# A two-helix minibinder on a GNAT acetyltransferase, edit by edit

The most distinctive feature of this site is a tryptophan, a broad aromatic side chain on a helix of the target. The target is a GNAT family acetyltransferase from Paenibacillus sp. BC26; enzymes of this family typically transfer an acetyl group from acetyl-CoA. Beside the tryptophan lie a short loop and a set of strands carrying nonpolar side chains, lysines and a few acids.

Target sequence: MVSVVETIKVIKFESTYNKEVKQLILSVLSEYGFSFHSEWDSDLDNIEATYSGRSGFWIAVDGSKIIGTSALLEYQNNNAILKRMYLSRTYRGKGIGYRLLDEAISFARTKMYSEILLDTTRTMVQAQKLYTAFGFIKTKEQDELIIYKLKLK

Starting binder: SKELKKRIERLKKLMKPMKKQLKKMKEEIENNDDEDNEALKVMYQFRLEEFQPLETVLERLQKELKELENQ

Predicted starting complex, target first:
Amino acid sequence: MVSVVETIKVIKFESTYNKEVKQLILSVLSEYGFSFHSEWDSDLDNIEATYSGRSGFWIAVDGSKIIGTSALLEYQNNNAILKRMYLSRTYRGKGIGYRLLDEAISFARTKMYSEILLDTTRTMVQAQKLYTAFGFIKTKEQDELIIYKLKLK
Amino acid sequence: SKELKKRIERLKKLMKPMKKQLKKMKEEIENNDDEDNEALKVMYQFRLEEFQPLETVLERLQKELKELENQ
């Protein structure tokens, strides 16, 4: 197989992609044993409405195929919350997650956020390696919950 | 009704781990005065704000079921 990394683009989300992005996210959630819940996953029904202005949403595309996501949500105390970090299984381990996270971090710096926060679970080993590689620090670890922080200022 | 009971049980299954996580986060905040608790406080409030609408839906559905079962 020819490497697909050279054809992969990381771009800002546009509303025309909403259906395909939702389908990708649901397929990745299903891989981890999670189901779609309309009350819980309502941001996926209109991504632009949730992730506009000082919030943002990015996608990785391989031609017309949506293969990954990242998102940043504005929150209180000039914090941004990192969400919706997903990557199709066959595209993992190729640096695409780095590119998706880098876009979110660059956006947060441009918007002058103080910190990026996230929570994750202990079982998300590859995601944690990615966060650590970008300088995120564990600030709390309790049972399965892990909170990471990246200080921007 | 049978459909209402199924909807309630699905919502309870979704909410149970969220509620457990929120409780543990709150206890950690209350029991520790760590400087790094500020990030935990922010994430707690964020997750609480995601959870509260689910509580409203659940309460409404349970009231509807109770009224149906009292007919």
């Amino acid at each position: 197989m020819v490497s697909v990394v050279e054809t992969i683009k990381v771009i800002k989300f546009e509303s025309t992609y909403n259906k395909e992005v939702k389908q990708l996210i649901l397929s990745v959630l299903s891989e981890y044993g999670f189901s779609f819940h309309s009350e819980w996953d309502s941001d996926l029904d209109n991504i632009e409405a949730t992730y506009s202005g000082r919030s943002g949403f990015w996608i990785a595309v391989d031609g017309s195929k949506i293969i990954g996501t990242s998102a940043l949500l504005e929150y209180q105390n000039n914090n941004a919350i990192l969400k919706r970090m997903y990557l199709s299984r066959t595209y993992r381990g190729k640096g695409i997650g780095y590119r998706l996270l880098d876009e979110a971090i660059s956006f947060a710096r441009t918007k002058m956020y103080s910190e990026i926060l996230l929570d994750t679970t202990r079982t998300m080993v590859q995601a944690q390696k990615l966060y650590t590689a970008f300088g995120f620090i564990k600030t709390k670890e309790q049972d399965e919950l892990i909170i990471y922080k990246l200080k921007l200022k | 009704s049978k459909e209402l009971k199924k909807r309630i049980e699905r919502l309870k299954k979704l909410m149970k781990p969220m509620k457990k996580q929120l409780k543990k986060m709150k206890e950690e905040i209350e029991n520790n005065d760590d400087e790094d608790n500020e990030a935990l406080k922010v994430m707690y409030q964020f997750r609480l704000e995601e959870f509260q609408p689910l509580e409203t839906v659940l309460e409404r559905l349970q009231k509807e079921l109770k009224e149906l079962e009292n007919q």

The tryptophan is the target's Trp40, and the binder's Leu14 and Met18, on helix 1, rest against it. Helix 2 of the binder lays Val42, Met43 and Phe46 over the strands, touching Tyr75, Ile81, Leu117 and Ile147 among others. Charged pairs surround this nonpolar middle, such as the binder's Arg7 with the target's Glu39.

Structures and outcomes here are both computed: a model scores predicted interfaces, and nothing has been measured. Each trial is compared with the best design so far.

## Trial 1: K24E and M25N

Both replacements fall on helix 1. Lys24 forms a salt bridge with the target's Asp143, and Met25 lies against the target's Leu145.

The changed design is a far poorer predicted binder, so the starting design remains the best. The model finds no trustworthy placement for it, so no new contacts can be read. A likely reason is charge: Glu24 would bring a negative group towards Asp143, where a positive one had been.

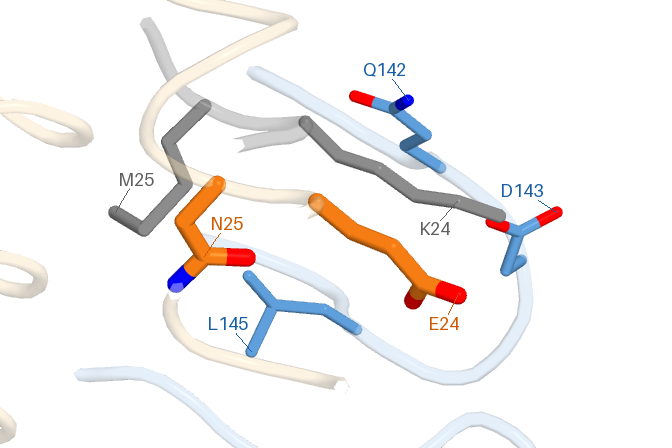
Close-up of K24E and M25N with the target's Gln142, Asp143 and Leu145; old side chains are gray, new ones orange and target residues blue. The close-ups each come from a single predicted structure, whose polar contacts are dashed; a bond that most other predictions lack is treated as absent in the text.

## Trial 2: R7H and N37Y

Arg7, near the start of helix 1, forms a salt bridge with the target's Glu39. Asn37, in the loop between the helices, hydrogen-bonds to the target's Lys140.

By the score, this pair is level with the best design so far, which stays unchanged. His7 still reaches Glu39, now through a hydrogen bond and side-chain contact, while Tyr37 trades its hydrogen bond for contact with Lys140. Both positions keep their target partners, which may be why little changes.

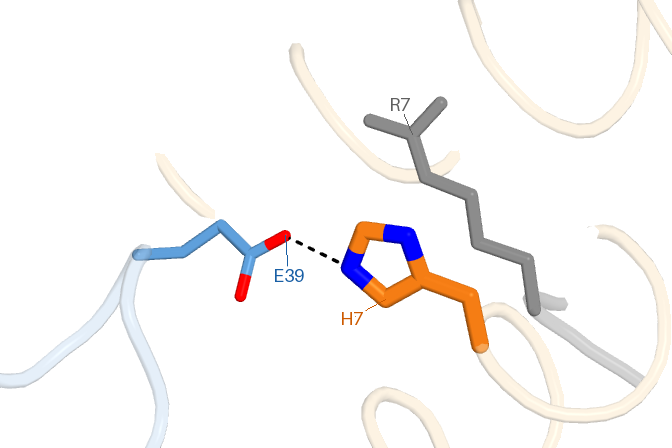
Close-up of R7H with the target's Glu39.

## Trial 3: L40F and V57A

Both positions are on helix 2. Leu40 covers the target's Lys140 and Ile147; Val57 has no steady contact with the target.

The modelled interaction gets stronger, and both replacements are carried forward. Phe40 touches the same two residues as Leu40 did, and Ala57 only grazes Glu39. The larger aromatic side chain probably gives Ile147 and the carbon chain of Lys140 a wider nonpolar cover, though the trial doesn't separate L40F from V57A.

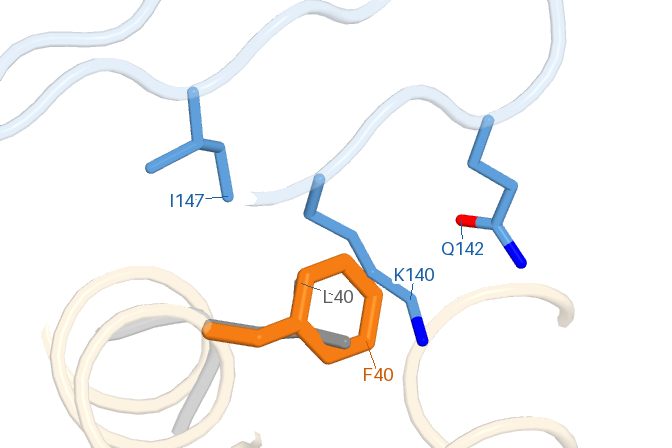
Close-up of L40F with the target's Lys140, Gln142 and Ile147.

## Trial 4: L14F and V42H

Leu14, on helix 1, touches the target's His37 and Trp40. Val42, on helix 2, sits against the target's Tyr75 and Leu117.

This version is much less likely to bind, by the model, and the best design so far stands. Phe14 keeps both of its partners. His42 holds on to Leu117 but exchanges Tyr75 for Asn77. A polar ring is probably a poorer match than valine for this largely nonpolar spot, although L14F may also contribute.

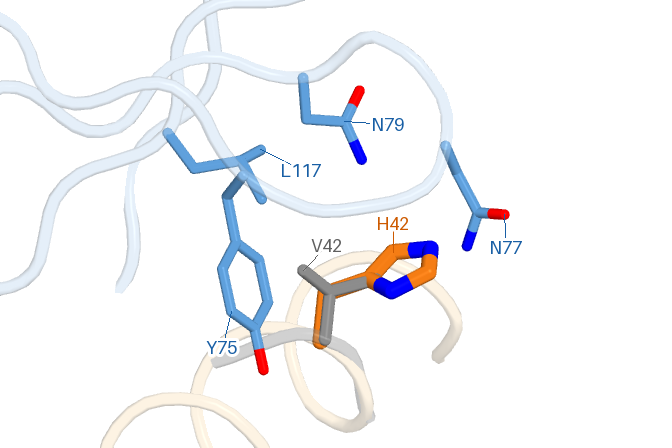
Close-up of V42H with the target's Tyr75, Asn77, Asn79 and Leu117.

## Trial 5: E28D, D33G and N37D

Glu28, on helix 1, contacts the target's Lys140 and forms a salt bridge with it. Asp33, near the end of that helix, has no steady target contact. Asn37, in the loop, hydrogen-bonds to Lys140.

The trio is predicted to boost binding, and all three replacements join the best design so far. Asp28 keeps the salt bridge and adds a hydrogen bond to the target's Gln142. Asp37 touches Thr139 and forms a salt bridge with Lys149, while the neighboring Asp36 now pairs with Lys140. Negative charge facing these lysines is the likely benefit; the contacts say nothing about what Gly33 contributes.

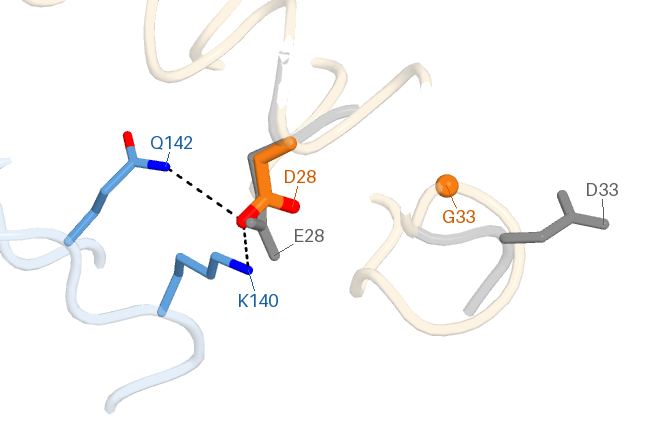
Close-up of E28D and D33G with the target's Lys140 and Gln142.

## Trial 6: R10K and K13E

Both positions are on helix 1. The side chain of Arg10 hydrogen-bonds to the backbone of the target's Phe36, while Lys13 has no steady target contact.

The score hardly moves, and the best design so far is retained. Lys10 loses that hydrogen bond and makes only a slight contact with His37; Glu13 still meets nothing. The Arg10 hydrogen bond therefore seems to add little to the prediction.

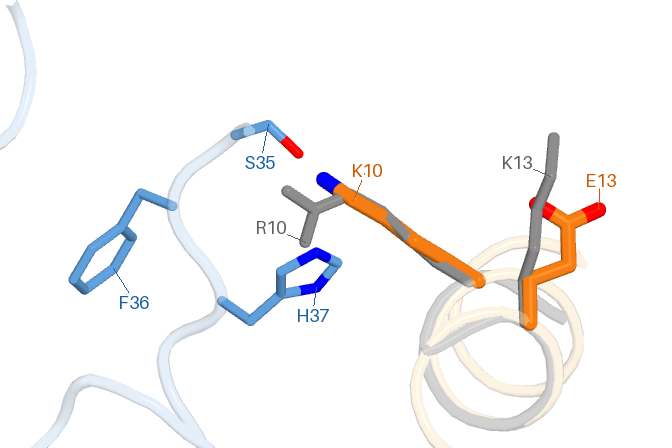
Close-up of R10K and K13E with the target's Ser35, Phe36 and His37.

## Trial 7: D28P, F40H and M43L

Asp28 on helix 1 holds Lys140 by a salt bridge and Gln142 by a hydrogen bond. On helix 2, Phe40 covers Lys140 and Ile147, and Met43 reaches the target's Ile81, Leu117, Asp119 and Ile147.

The combination is far inferior by the score, and none of it is kept. Pro28 has only a faint contact with Gln142. His40 gains a hydrogen bond to Thr139 and still touches Lys140 and Ile147, and Leu43 exchanges Asp119 for Leu118. The clearest loss is at position 28, where uncharged proline cannot pair with Lys140, but the three effects are not separated.

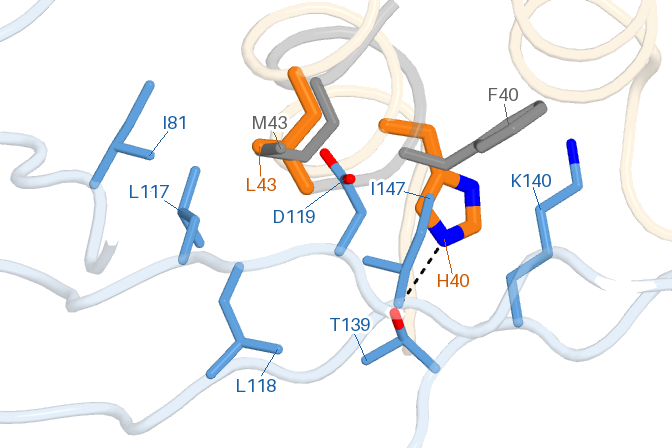
Close-up of M43L and F40H with the target's Ile81, Leu117, Leu118, Asp119, Thr139, Lys140 and Ile147.

## Trial 8: R10K, M43I and R47K

Arg10 hydrogen-bonds to the backbone of Phe36. Met43 touches Ile81, Leu117, Asp119 and Ile147, and Arg47, one turn further along helix 2, forms a salt bridge with Asp119.

Together the replacements are predicted to diminish binding, so the best design so far does not change. Lys10 has no steady contact. Lys47 keeps the salt bridge and also meets Leu145, while Ile43 no longer reaches Ile81. Leu14 and Met18 also let go of Trp40. Isoleucine's shorter, branched side chain may fill the space less well than methionine, but this trial alone cannot show it.

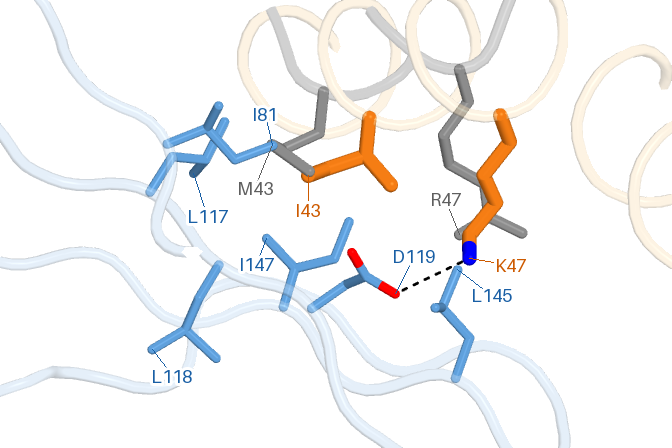
Close-up of M43I and R47K with the target's Ile81, Leu117, Leu118, Asp119, Leu145 and Ile147.

## Trial 9: R10T, L11F and F40M

On helix 1, Arg10 hydrogen-bonds to the backbone of Phe36 and Leu11 touches Glu39. On helix 2, Phe40 lies over Lys140 and Ile147.

The modelled interaction becomes much weaker, and the best design so far holds. Thr10 hardly meets His37, Phe11 touches His37 and Glu39, and Met40 keeps its old partners while adding Leu145. Elsewhere, the binder's Gln21 loses its contacts with Gln142 and Leu145. Losing the aromatic ring at position 40 may matter, but the contacts don't settle the cause.

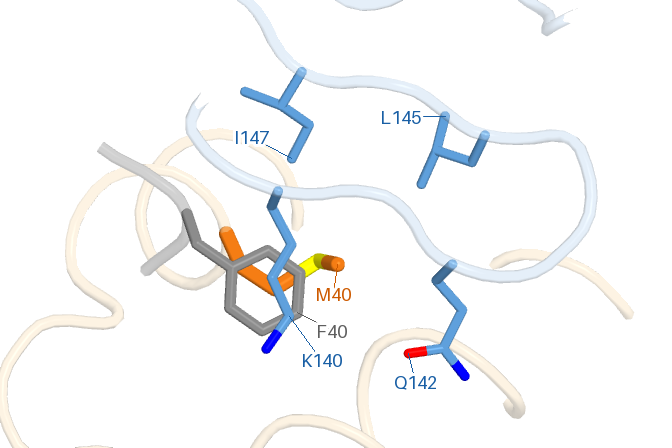
Close-up of F40M with the target's Lys140, Gln142, Leu145 and Ile147.

## Trial 10: L11M, Q21V and V42Q

Leu11 touches Glu39. Gln21, also on helix 1, hydrogen-bonds to Gln142 and lies against Leu145. Val42, on helix 2, sits on Tyr75 and Leu117.

This is a poorer predicted binder, and the three replacements are dropped. Met11 finds no steady partner, and Val21 only skims Gln142 and Leu145. Gln42 gains a hydrogen bond to the target's Asn79 and keeps Leu117, but leaves Tyr75. As with histidine at this position, a polar side chain appears to suit the nonpolar patch less well than valine, with the other two replacements as possible contributors.

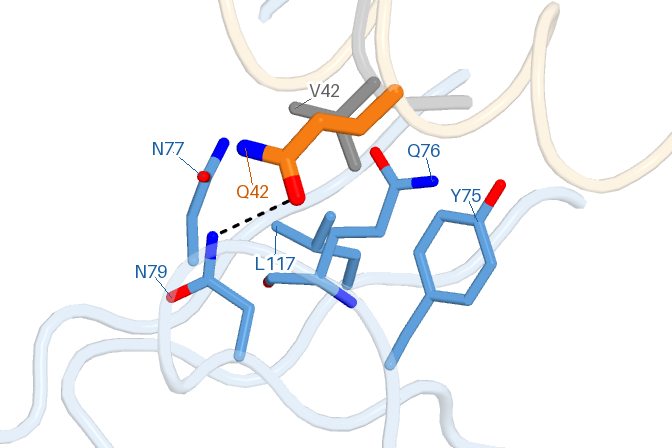
Close-up of V42Q with the target's Tyr75, Gln76, Asn77, Asn79 and Leu117.

## Trial 11: A39I and R47L

Ala39, at the start of helix 2, fits against the target's Leu117 and Lys149. Arg47 forms its salt bridge with Asp119.

Binding is predicted to fall sharply, and the best design so far is untouched. The model gives no reliable placement, so the new contacts are unknown. Leucine at position 47 cannot form a salt bridge with Asp119, a plausible part of the loss, while the larger Ile39 may add to it.

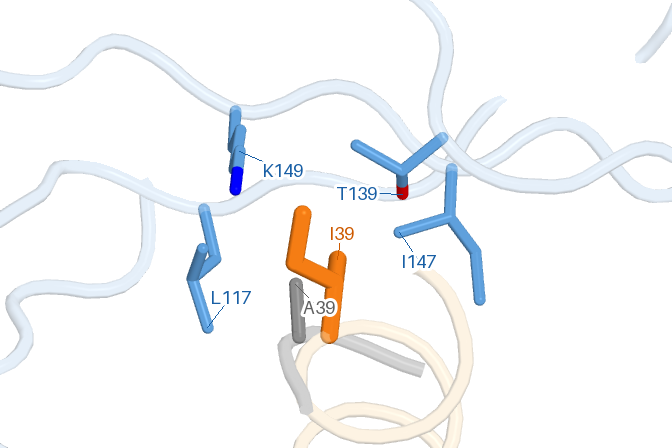
Close-up of A39I, laid onto the earlier design's pose, with the target's Leu117, Thr139, Ile147 and Lys149.

## Trial 12: K24Q and M43D

Lys24 forms a salt bridge with Asp143, and its backbone hydrogen-bonds to Gln142. Met43 touches Ile81, Leu117, Asp119 and Ile147.

The result is far less likely to bind, by the model, and neither replacement is kept. Again no dependable placement emerges. Asp43 would put a negative charge among nonpolar side chains and close to the target's own Asp119, which is probably unfavorable; Gln24 also gives up the charge that pairs with Asp143.

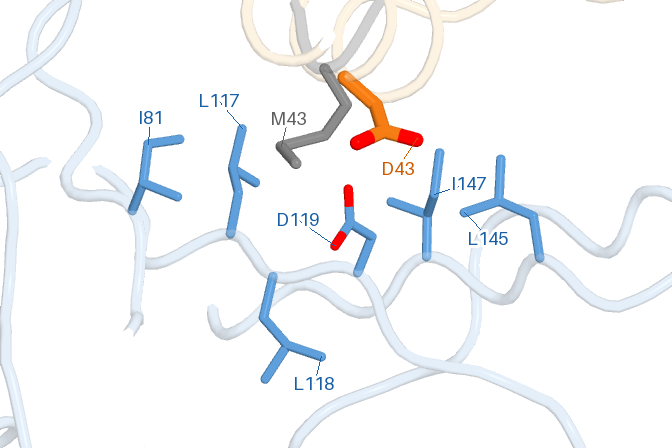
Close-up of M43D, laid onto the earlier design's pose, with the target's Ile81, Leu117, Leu118, Asp119, Leu145 and Ile147.

## Trial 13: R10K and F51Y

Arg10 hydrogen-bonds to the backbone of Phe36. Phe51, on helix 2, has no steady contact with the target.

There is no real difference by the score, and the best design so far carries on unchanged. Lys10 keeps the hydrogen bond this time and also touches His37, while Tyr51 remains without a partner. Similar charge at position 10 and no target contact at position 51 fit the flat result.

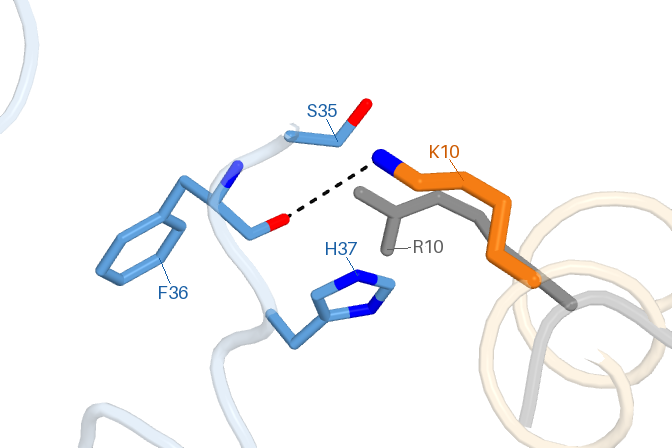
Close-up of R10K with the target's Ser35, Phe36 and His37.

## Trial 14: L11F, A39L and E49F

Leu11 touches Glu39, and Ala39 sits against Leu117 and Lys149. Glu49, on helix 2, both contacts Tyr75 and hydrogen-bonds to it.

This trio is a far poorer predicted binder and is set aside. With no trustworthy placement, its contacts cannot be described. Phenylalanine's side chain cannot replace the hydrogen bond from Glu49 to Tyr75, one likely cost among three changes.

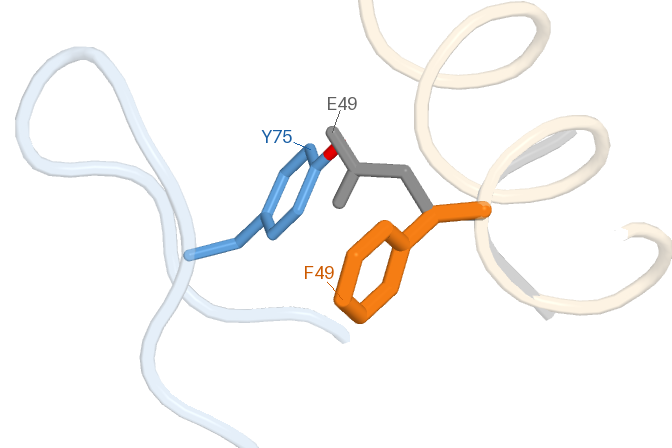
Close-up of E49F, laid onto the earlier design's pose, with the target's Tyr75.

## Trial 15: A39Q and Q45S

Ala39 touches Leu117 and Lys149. Gln45, on helix 2, hydrogen-bonds to Tyr75 through its backbone.

The pair is predicted to diminish binding by a wide margin, leaving the best design so far in place. Gln39 keeps both partners and adds contact and a hydrogen bond with the target's Glu115. Ser45 keeps the backbone hydrogen bond and touches Tyr75. Yet Asp37 loses both Thr139 and Lys149, perhaps because the larger side chain at position 39 disturbs the nearby loop.

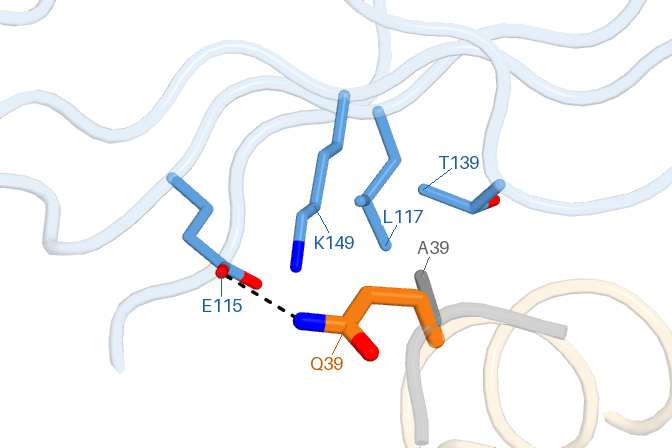
Close-up of A39Q with the target's Glu115, Leu117, Thr139 and Lys149.

## Trial 16: R10I and Q45R

Arg10 hydrogen-bonds to the backbone of Phe36, and the backbone of Gln45 does the same with Tyr75.

The modelled interaction is much weaker, and the best design so far is kept. Ile10 moves onto Trp40. Arg45 retains the backbone hydrogen bond and adds another to the target's Gln76. Leu11 loses Glu39, but these contacts don't explain so large a drop.

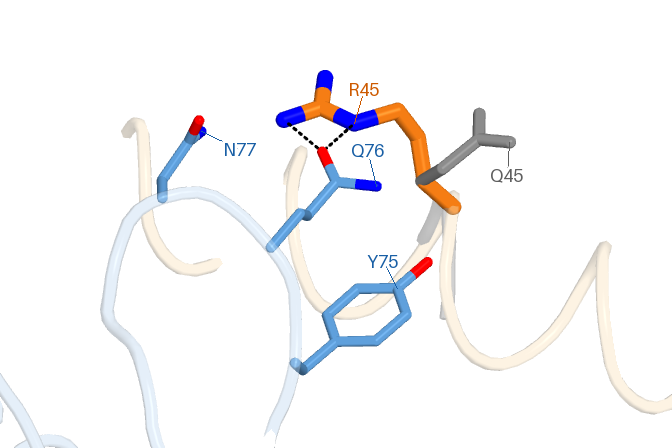
Close-up of Q45R with the target's Tyr75, Gln76 and Asn77.

## Trial 17: F46D, E49Q and L54T

All three positions are on helix 2. Phe46 covers Leu73, Tyr75, Ile81 and Lys83, with a backbone hydrogen bond to Tyr75. Glu49 contacts and hydrogen-bonds to Tyr75, and Leu54 touches Glu39 and Trp40.

The triple replacement is far inferior by the score, and none of it is carried on. Asp46 gains a salt bridge with Lys83 but keeps only Ile81 of its nonpolar contacts. Gln49 has no steady partner, while Thr54 hydrogen-bonds to the backbone of Glu39 and still meets Trp40. Exchanging a large aromatic side chain for a small charged one probably uncovers the nonpolar surface, though the other changes may share the blame.

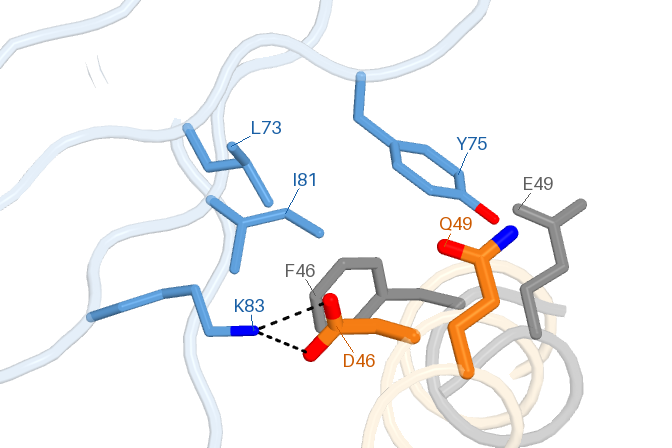
Close-up of F46D and E49Q with the target's Leu73, Tyr75, Ile81 and Lys83.

## Trial 18: R47K and P53N

Arg47 forms a salt bridge with Asp119. Pro53, further along helix 2, has no steady target contact.

This version is a better predicted binder, and both replacements enter the best design so far. Lys47 preserves the salt bridge, and Asn53 still touches nothing. Arg7 gains a hydrogen bond to Ser38 and Ala57 meets Glu39, whereas Gln21 and Asp28 lose their hydrogen bonds to Gln142. Retained positive charge explains why R47K is tolerated, but not why the pair improves.

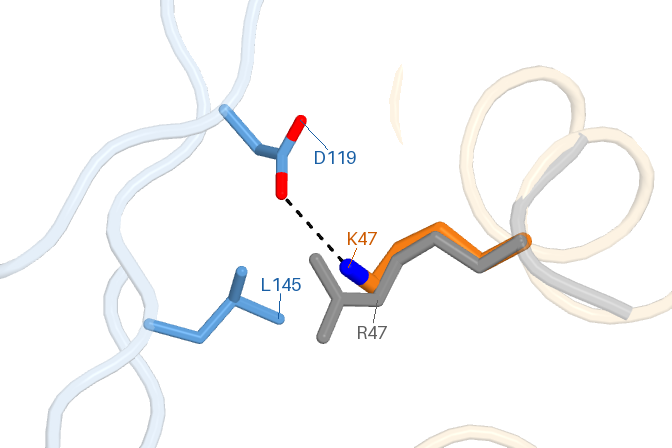
Close-up of R47K with the target's Asp119 and Leu145.

## Trial 19: K2E, R10K and M43I

Lys2, at the start of helix 1, has no steady contact. Arg10 hydrogen-bonds to the backbone of Phe36, and Met43 touches Leu117, Asp119 and Ile147.

Binding is predicted to drop steeply, and the best design so far remains. Glu2 meets nothing, Lys10 touches His37, and Ile43 loses Leu117. Met18 also leaves Trp40. Since R10K is nearly neutral in two other pairings, M43I is the likelier problem, consistent with a poorer fit for isoleucine, but K2E is not ruled out.

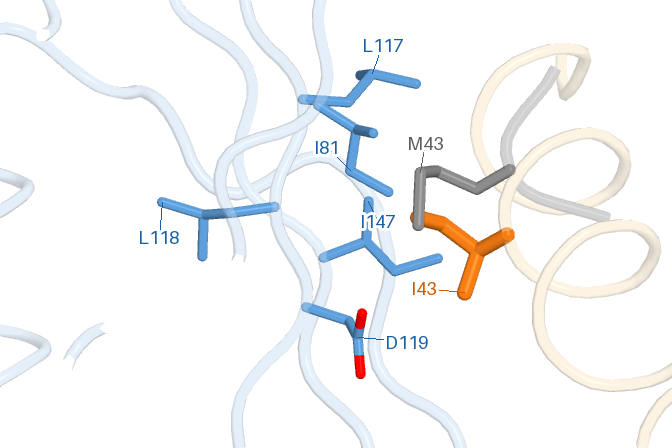
Close-up of M43I with the target's Ile81, Leu117, Leu118, Asp119 and Ile147.

## The overall best design

The best design is the one reached in trial 18. It carries L40F, V57A, E28D, D33G, N37D, R47K and P53N, and is a far better predicted binder than the start.

Final binder: SKELKKRIERLKKLMKPMKKQLKKMKEDIENNGDEDDEAFKVMYQFKLEEFQNLETALERLQKELKELENQ

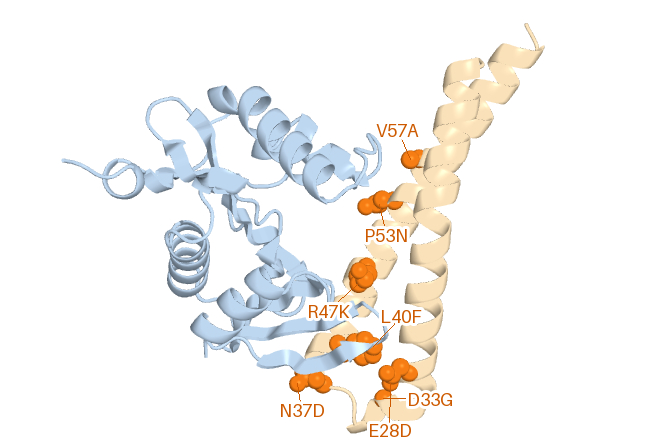
The whole final complex, with the target pale blue, the binder pale orange and the side chains that differ from the start shown as orange spheres.

## What this target wants from a binder

The predictions favor a nonpolar center on helix 2. Position 42 suits valine better than the polar histidine or glutamine, and position 43 favors methionine: leucine, isoleucine and aspartate all appear only in designs that lose ground. Position 46 calls for a large aromatic side chain over Leu73, Tyr75 and Ile81, and position 40 seems to favor phenylalanine. Ala39 is best left small, since isoleucine, leucine and glutamine each coincide with a large drop. On helix 1, Leu14 and Met18 cover Trp40 in the final design, but no trial tests either alone.

Around that center, charge should oppose charge. The target's Lys140 and Lys149 favor acids at binder positions 28, 36 and 37; Asp119 favors lysine or arginine at 47; and Asp143 favors lysine at 24. Glu49, beside Tyr75, also looks worth keeping. Position 10 tolerates lysine, so its hydrogen bond to Phe36 matters less.

What to avoid is a polar or charged side chain in the nonpolar center, added bulk at position 39, and lost or reversed charge opposite Asp119 or Asp143. New contacts alone are a poor guide, as several designs gain some and still fall. Because every trial combines replacements, these remain leanings of the model, not isolated effects.